Target, a glutaredoxin domain-containing protein from Actinomycetes: MTPTTMGDLPRTTRVAPKITVYGPPECPNCDKAMKLFDRKGITATKISVSEGDANHVYVTKTLGYETAPVVIVELENGRTVHWGGHRQDMLTALVRLCTTGLKAEQYEEEATAS

Starting design, a 64-residue minibinder: QHGYHWKKGGKMSKKEFIREHMRSFRGMIKMIKEALKEGDYKEAKEIAEELMDEMKDFLKDLNN

This is the structural model for those sequences.
């Protein structure tokens, strides 16, 4: 399995990505990721998993990741990008996509309303 | 402190912890270089600040 790289994320998007973070209930690296997203105004969902439950099987067997957190990013056009472990490089690239890279035309709505 | 290993049901080894952080540092440095090349100094500073925080956490956890 080829490790996910920053090049697997697009630099721009028209639709805000849907971000899900899987990890055990006590997961300091999950907490760091969630705090980063919150600090940057990015909505993300943390799903707590226990050994042997369906989500644990999914991230460890179906996706094949050995370490938490496992982050799944749902992009426009049905694309997904995911990785496992503490990947601050990927988190930073994702933040860049969700902030600078978000080129939705919805900004016109606020500019014209005033 | 070193992260969580799903398949071992516990803490990551020090070797795995170091490898993960080194990979992240390399990627963040690459992003800083890209931002500087593009003249986006605000972005470069923001990424560098995140890298500093990550290095502080790495140092704190390296011997624990």
């Amino acid at each position: 399995m080829t490790p996910t790289t920053m090049g697997d994320l697009p630099r721009t998007t028209r639709v805000a990505p849907k971000i899900t973070v899987y990890g055990p209930p006590e997961c300091p690296n999950c907490d760091k990721a969630m705090k980063l997203f919150d600090r940057k105004g990015i909505t993300a969902t943390k799903i707590s998993v226990s050994e042997g439950d369906a989500n644990h099987v999914y991230v460890t067997k179906t996706l094949g990741y050995e370490t938490a957190p496992v982050v799944i990013v749902e992009l426009e056009n049905g694309r997904t990008v995911h990785w496992g472990g503490h990947r601050q490089d990927m988190l930073t690239a994702l933040v860049r996509l969700c902030t600078t890279g978000l080129k939705a035309e919805q900004y016109e709505e606020e500019a014209t309303a005033s | 402190q070193h992260g969580y290993h799903w398949k071992k049901g516990g803490k990551m080894s020090k070797k795995e912890f170091i490898r993960e952080h080194m990979r992240s540092f390399r990627g963040m440095i690459k992003m800083i270089k890209e931002a500087l090349k593009e003249g986006d100094y605000k972005e470069a500073k923001e990424i560098a600040e995140e890298l500093m925080d990550e290095m502080k956490d790495f140092l704190k956890d390296l011997n624990n």

At one end of the site, a binder loop places Trp6 in a largely nonpolar target pocket that includes Pro24, Val59, Ala68 and Val70. The binder's first helix follows the target's Gly85–Arg87 loop and the helix bearing Gln88, Asp89, Thr92 and Arg96. Its second helix presents acidic side chains to target Lys32 and Arg39.

All structures and changes in binding are computed, not measured. Each candidate is made from, and compared with, the best design so far, called the baseline. Mutations always refer to the binder.

## Candidate 1

Glu20→Gln, Gly27→Asp and Met31→Trp alter the first helix. Glu20 hydrogen-bonds to the backbone of target His86, Gly27 grazes target Met6 and Asp89, and Met31 rests against target Met6, Thr92, Ala93 and Arg96. According to the prediction, the set makes the binder far worse at holding the target. No reliable pose emerges. Charge repulsion at position 27 or crowding at 31 could contribute, but neither is isolated.

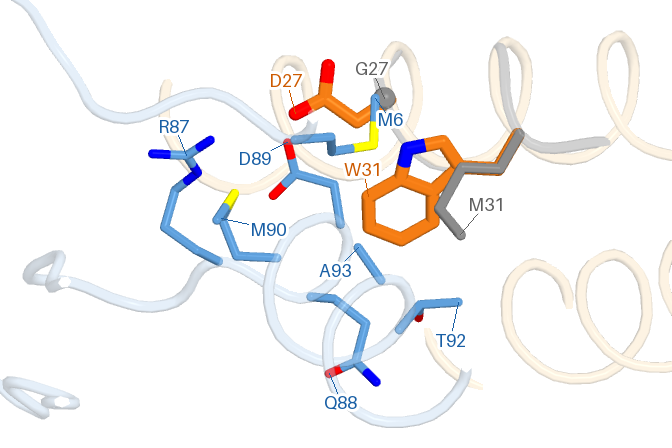
Met31→Trp and Gly27→Asp laid onto the earlier pose near target Met6, Asp89 and Thr92, with old side chains gray, new ones orange and target residues blue. In every panel, a dashed line is a polar contact in that particular model; the description keeps to bonds found in a majority of the models.

## Candidate 2

Arg23→Asp replaces a first-helix residue that lies against target Arg87 despite their like charges. It seems that the variant binds less strongly than the baseline in the model. Asp23 only brushes target Asp89, and binder Met31 and Glu34 lose target Arg96. Arginine's packing may outweigh its electrostatic cost.

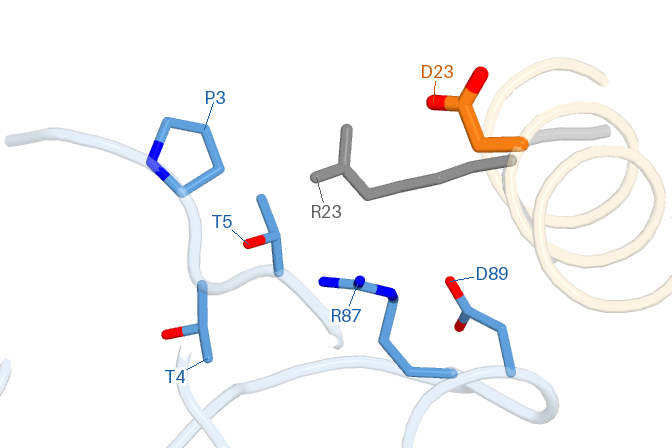
Arg23→Asp with target Arg87 and Asp89.

## Candidate 3

His5→Asn changes a loop residue that hydrogen-bonds to target Glu66 and touches Thr67. If the binder takes on this mutation, its engagement is predicted to be roughly preserved, and the baseline stands. Asn5 keeps only the Thr67 contact, suggesting that the histidine's hydrogen bonds add little.

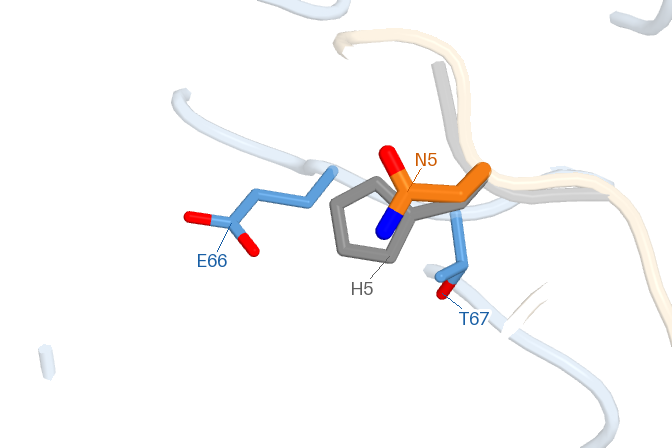
His5→Asn with target Glu66 and Thr67.

## Candidate 4

Arg23→Glu substitutes a longer acid for the arginine beside target Arg87. It would seem that this leaves predicted affinity lower. Glu23 scarcely reaches target Arg87 and Asp89, and salt bridges to target Arg39 and Arg96 disappear. The reversed charge forms no salt bridge with Arg87, and nearby Asp89 may repel it.

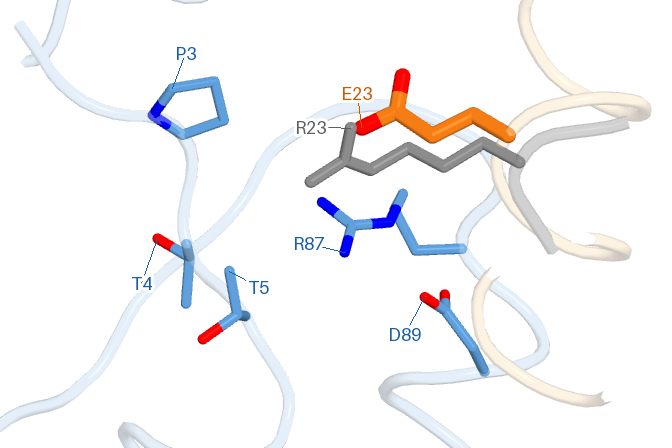
Arg23→Glu with target Arg87 and Asp89.

## Candidate 5

His2→Ser, Arg23→Lys and Ser24→Asn come together. Loop residue His2 has no stable partner, Arg23 leans on target Arg87, and Ser24 hydrogen-bonds to the backbone of target Gln88. In the computed comparison, this set underperforms the baseline. Ser2 gains a backbone hydrogen bond to target Asn29, and Asn24 bonds to the target backbone at His86 and Gln88. Lys23 keeps the like charge near Arg87 without the packing, which may offset those gains.

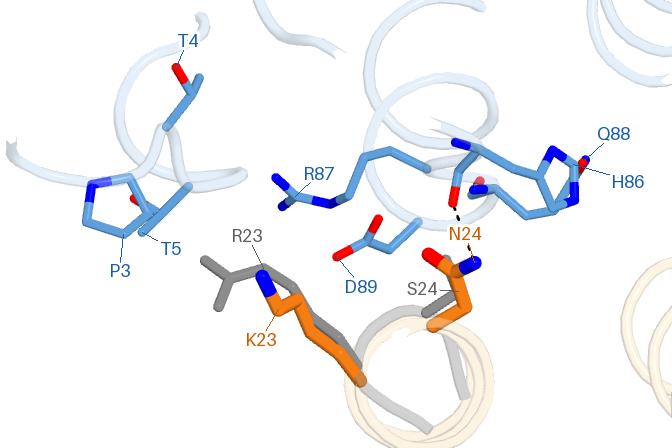
Ser24→Asn and Arg23→Lys with target His86, Arg87 and Gln88.

## Candidate 6

Trp6→Thr shrinks the loop residue that fills the target pocket and pairs with the backbone of target Glu66. Under this variant, interaction is predicted to be essentially unaffected, and the baseline is retained. The pose shifts, and Thr6 merely skims Glu66. The contacts do not explain why so much lost packing is tolerated.

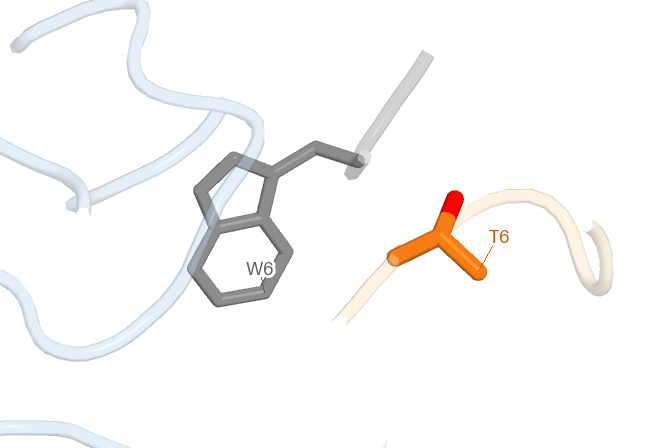
Trp6→Thr, with the old binder laid onto the new pose.

## Candidate 7

His5→Asn, Gly27→Asn and Ile47→Val span the loop and both helices. His5 contacts target Glu66 and Thr67, Gly27 lies just within reach of target Met6 and Asp89, and Ile47 meets target Thr92. According to the prediction, the binder is about as good at holding the target as before, so the set is not kept. Asn27 packs against Met6 and hydrogen-bonds to Asp89, Val47 retains Thr92, and Asn5 makes only faint contact. Gains and losses may cancel.

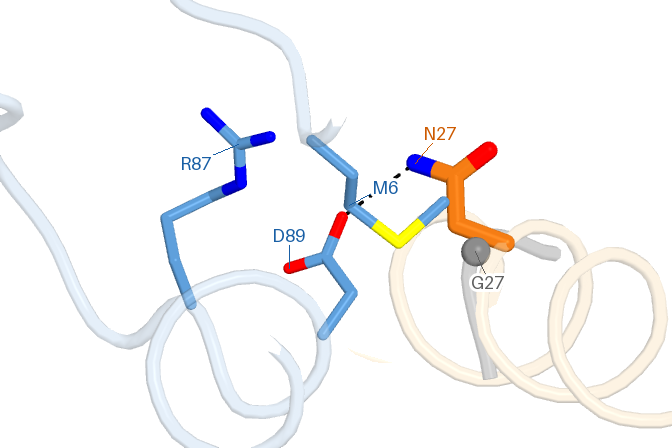
Gly27→Asn with target Met6, Arg87 and Asp89.

## Candidate 8

Gly27→Asn alone adds a side chain where glycine hardly reaches target Met6 and Asp89. The variant seems to bind more strongly in the model and becomes the baseline. Asn27 packs against both residues and hydrogen-bonds to Asp89, plausibly because a neutral amide can donate to the carboxylate. One or both companion mutations in candidate 7 apparently mask this benefit.

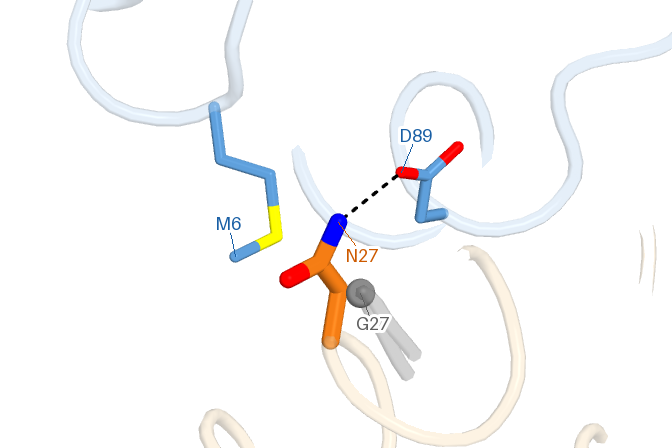
Gly27→Asn with target Met6 and Asp89.

## Candidate 9

Glu38→Leu alters a first-helix residue with no persistent target contact in this baseline. If the binder takes on leucine, its engagement is expected to be impaired. Leu38 also finds no partner, and binder Glu34 loses its salt bridge to target Arg96 while Glu43 gains one. Removing an acid near target Arg11 may weaken longer-range attraction.

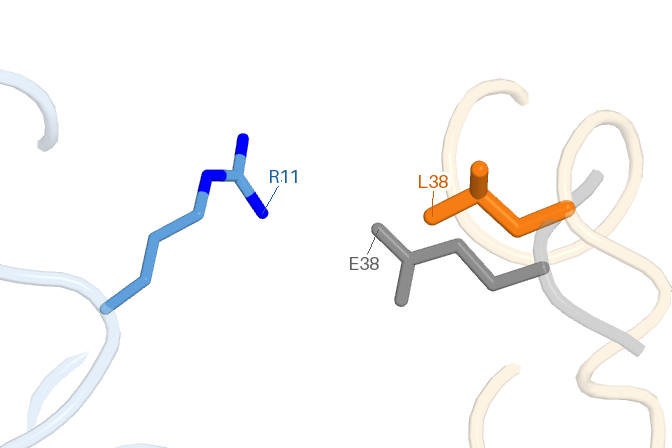
Glu38→Leu with target Arg11.

## Candidate 10

Glu46→Ile replaces a second-helix acid that lightly touches target Lys40. It would seem that this leaves modelled affinity lower. Ile46 makes no lasting contact, and a nonpolar group probably suits this basic surface less well.

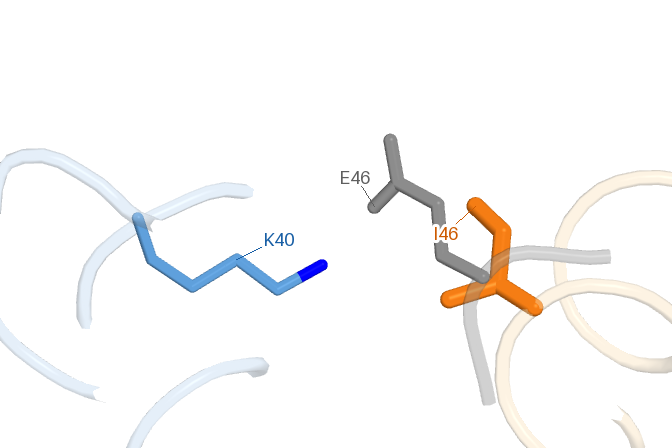
Glu46→Ile with target Lys40.

## Candidate 11

Trp6→Tyr exchanges the ring lying against target Gly23, Pro24, Val59, Thr60, Ala68 and Val70. In predicted binding, the variant falls far below the baseline. Tyr6 nevertheless packs extensively in the pocket and hydrogen-bonds to the backbone of target Tyr22. It lacks the Gly23 and Pro24 contacts, but the size of the loss is not readily explained.

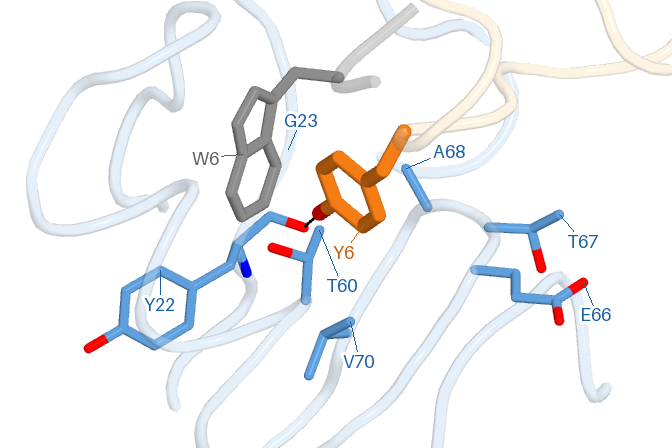
Trp6→Tyr near target Tyr22, Thr60 and Glu66, with the old binder laid onto the new pose.

## Candidate 12

Glu34→Asp shortens a first-helix residue that forms salt bridges with target Arg11 and Arg96. Under this variant, interaction is predicted to be strongly disfavoured. Asp34 holds neither arginine, and binder Met31 also loses Arg96. Shorter reach and aspartate's poorer fit in helices may both matter.

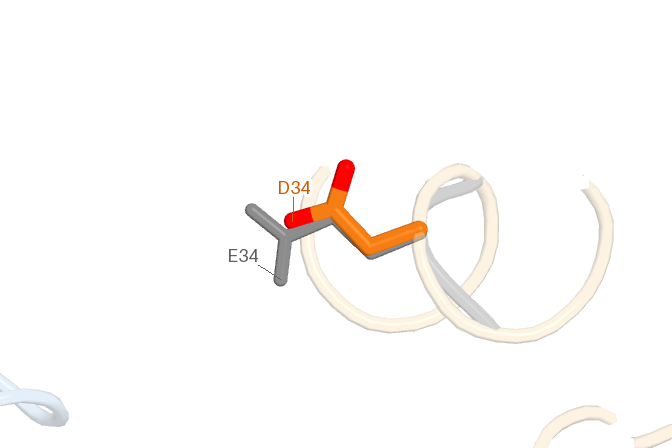
Glu34→Asp, with the old binder laid onto the new pose.

## Candidate 13

Asn27→Asp, Glu34→Arg and Asp57→Ser alter three polar contacts. Asn27 hydrogen-bonds to target Asp89, Glu34 pairs with target Arg11 and Arg96, and second-helix Asp57 pairs with target Lys32. According to the prediction, the set makes the binder much worse at holding the target. Asp27 confronts Asp89 with a like charge, Arg34 has no stable partner, and Ser57 reduces a salt bridge to a hydrogen bond. Each could erode charge complementarity.

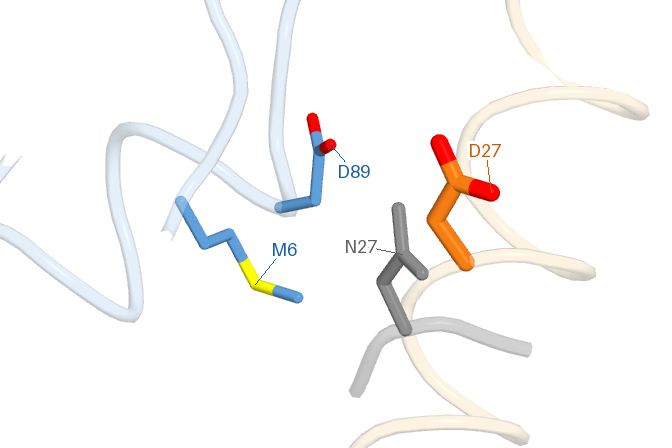
Asn27→Asp with target Met6 and Asp89.

## Candidate 14

Glu20→Gln accompanies Asp53→Phe and Glu54→Asp, the latter two in the second helix. Glu20 and Asp53 lack persistent contacts here, whereas Glu54 engages target Lys32, His86 and Gln88. The variant seems to bind more strongly in the model, and all three mutations enter the baseline. Gln20 hydrogen-bonds to target Thr67 and the His86 backbone, Phe53 grazes target Arg39, and Asp54 keeps His86 and Gln88 but loses Lys32. Gln20 may help by linking two target loops, although its contribution is not isolated.

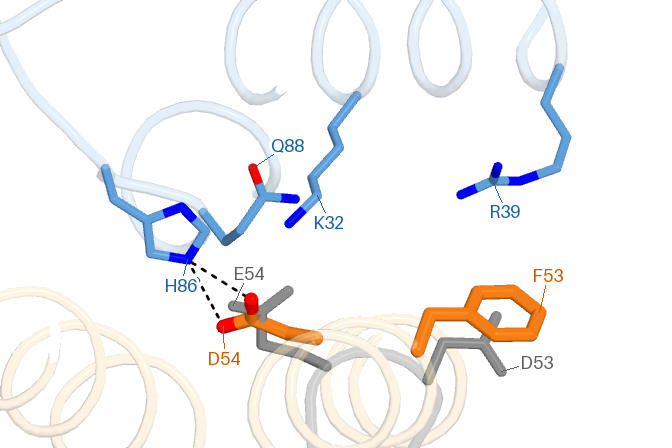
Glu54→Asp and Asp53→Phe with target Lys32, Arg39, His86 and Gln88.

## Candidate 15

Arg23→Lys conserves the charge of the residue resting on target Arg87. If the binder takes on lysine, its computed engagement is impaired. Lys23 leaves Arg87 and only brushes target Pro3. Taken with the acidic replacements, this suggests that the flat guanidinium group matters more than charge alone.

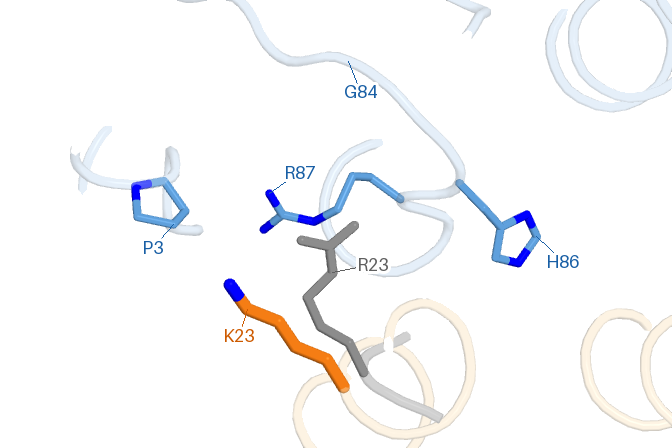
Arg23→Lys with target Pro3 and Arg87.

## Candidate 16

Asn27→Asp alone changes the amide that touches target Met6 and hydrogen-bonds to target Asp89. It would seem that this leaves predicted affinity far lower. Asp27 still lies against Asp89, but without the hydrogen bond. Because size hardly changes, replacing a donor with a repelling charge is the likely cause.

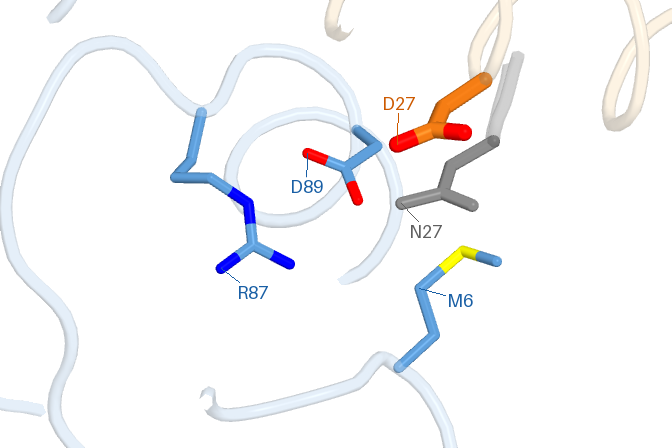
Asn27→Asp with target Met6, Arg87 and Asp89.

## Candidate 17

Trp6→His puts a smaller, more polar ring in place of the one spanning the target pocket, including Pro24, Val49 and Val59. In the computed comparison, it underperforms the baseline by a wide margin. His6 has no stable contact, and binder Tyr4, His5 and Met12 lose interactions with target Thr67 or Ala68. The loop appears to loosen, although the tolerance of threonine in the starting design shows that lost pocket contact is an incomplete explanation.

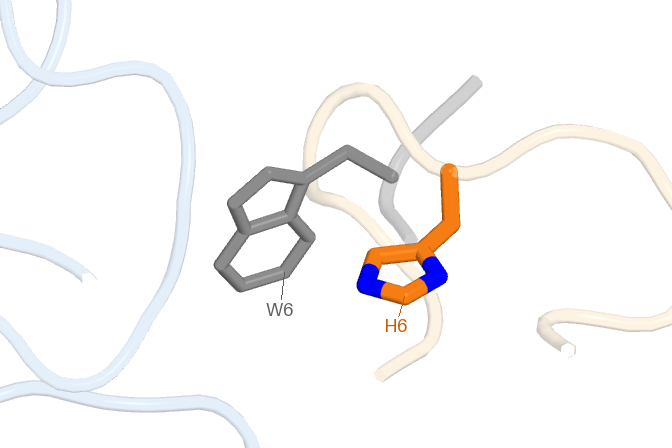
Trp6→His, with the old binder laid onto the new pose.

## Candidate 18

Glu34→Gln neutralizes a residue that no longer has a consistent target partner. Under this variant, interaction is predicted to be favoured, and the mutation is carried forward. Gln34 likewise has no steady partner, while binder His21 gains a hydrogen bond to target Lys32 and Glu50 gains packing on target Lys40. The benefit is presumably indirect. Unlike aspartate, glutamine preserves both length and helical preference.

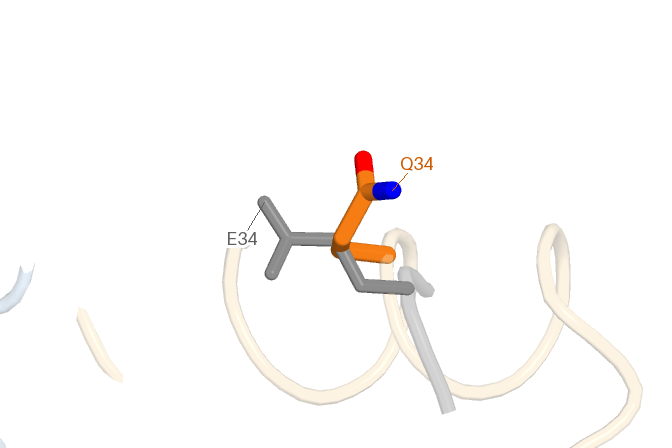
Glu34→Gln in close-up.

## Candidate 19

His2→Ser, Arg23→Ala and Glu50→Tyr are combined. His2 skims target Asn29, Arg23 lies on target Arg87, and second-helix Glu50 touches target Leu36 and forms salt bridges with target Arg39 and Lys40. According to the prediction, the set makes the binder far worse at holding the target. Ser2 hydrogen-bonds to Asn29 and Tyr50 to Lys40, while Ala23 loses contact. The new bonds probably fail to repay the lost salt bridges and arginine packing.

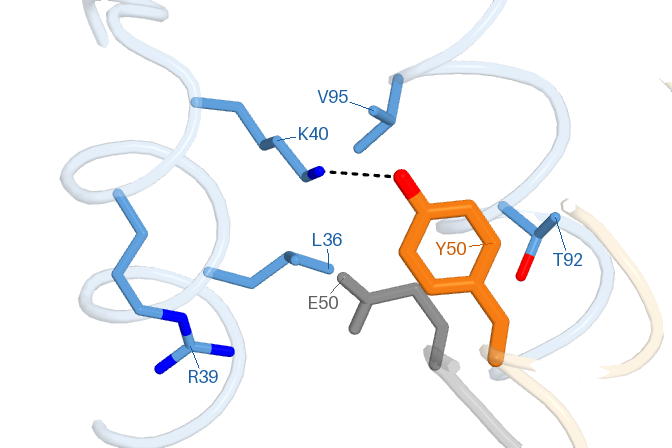
Glu50→Tyr with target Leu36, Arg39, Lys40 and Thr92.

## Final design and target preferences

The best design is candidate 18, which carries Glu20→Gln, Gly27→Asn, Glu34→Gln, Asp53→Phe and Glu54→Asp. Its predicted binding is far better than that of the starting design, and its interface is modelled with confidence.

Final sequence: QHGYHWKKGGKMSKKEFIRQHMRSFRNMIKMIKQALKEGDYKEAKEIAEELMFDMKDFLKDLNN

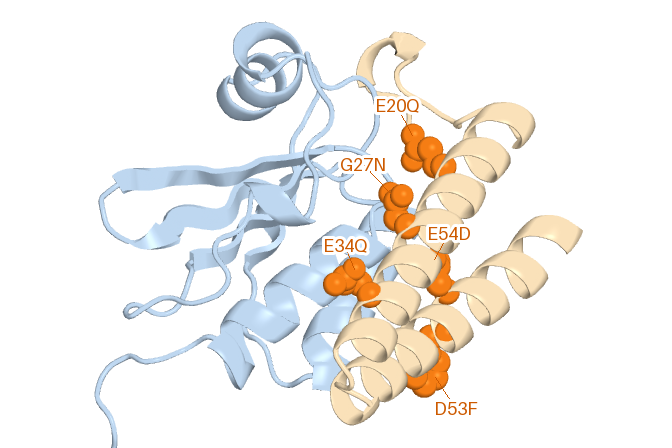
The final complex, with the target pale blue, the binder pale orange and side chains that differ from the start as orange spheres.

The predictions favour a neutral hydrogen-bond donor, asparagine, at binder position 27 opposite target Asp89, and strongly disfavour aspartate there. At position 23 they favour arginine against target Arg87 over lysine or either acid. At position 6, tryptophan suits the target pocket far better than tyrosine or histidine, although threonine is tolerated in the starting design with a shifted pose.

In the favoured model, binder Met28, Met31 and Ile47 provide nonpolar packing along the target helix from Gln88 to Ala93, while polar Gln20, His21 and Asp54 hydrogen-bond to target His86. Binder Gln20, Phe53 and Asp54 are supported only as a group. Position 34 favours glutamine once its salt bridges are absent, whereas aspartate fares poorly in a baseline that has them.

Around this core, the predictions favour acids facing the target's basic residues: binder Asp40 and Glu43 at Arg96, Glu50 at Arg39 and Lys40, Asp57 at Lys35, and Asp61 at Lys32. They argue against the nonpolar replacements tried at binder Glu38 and Glu46, even though these acids make little direct contact.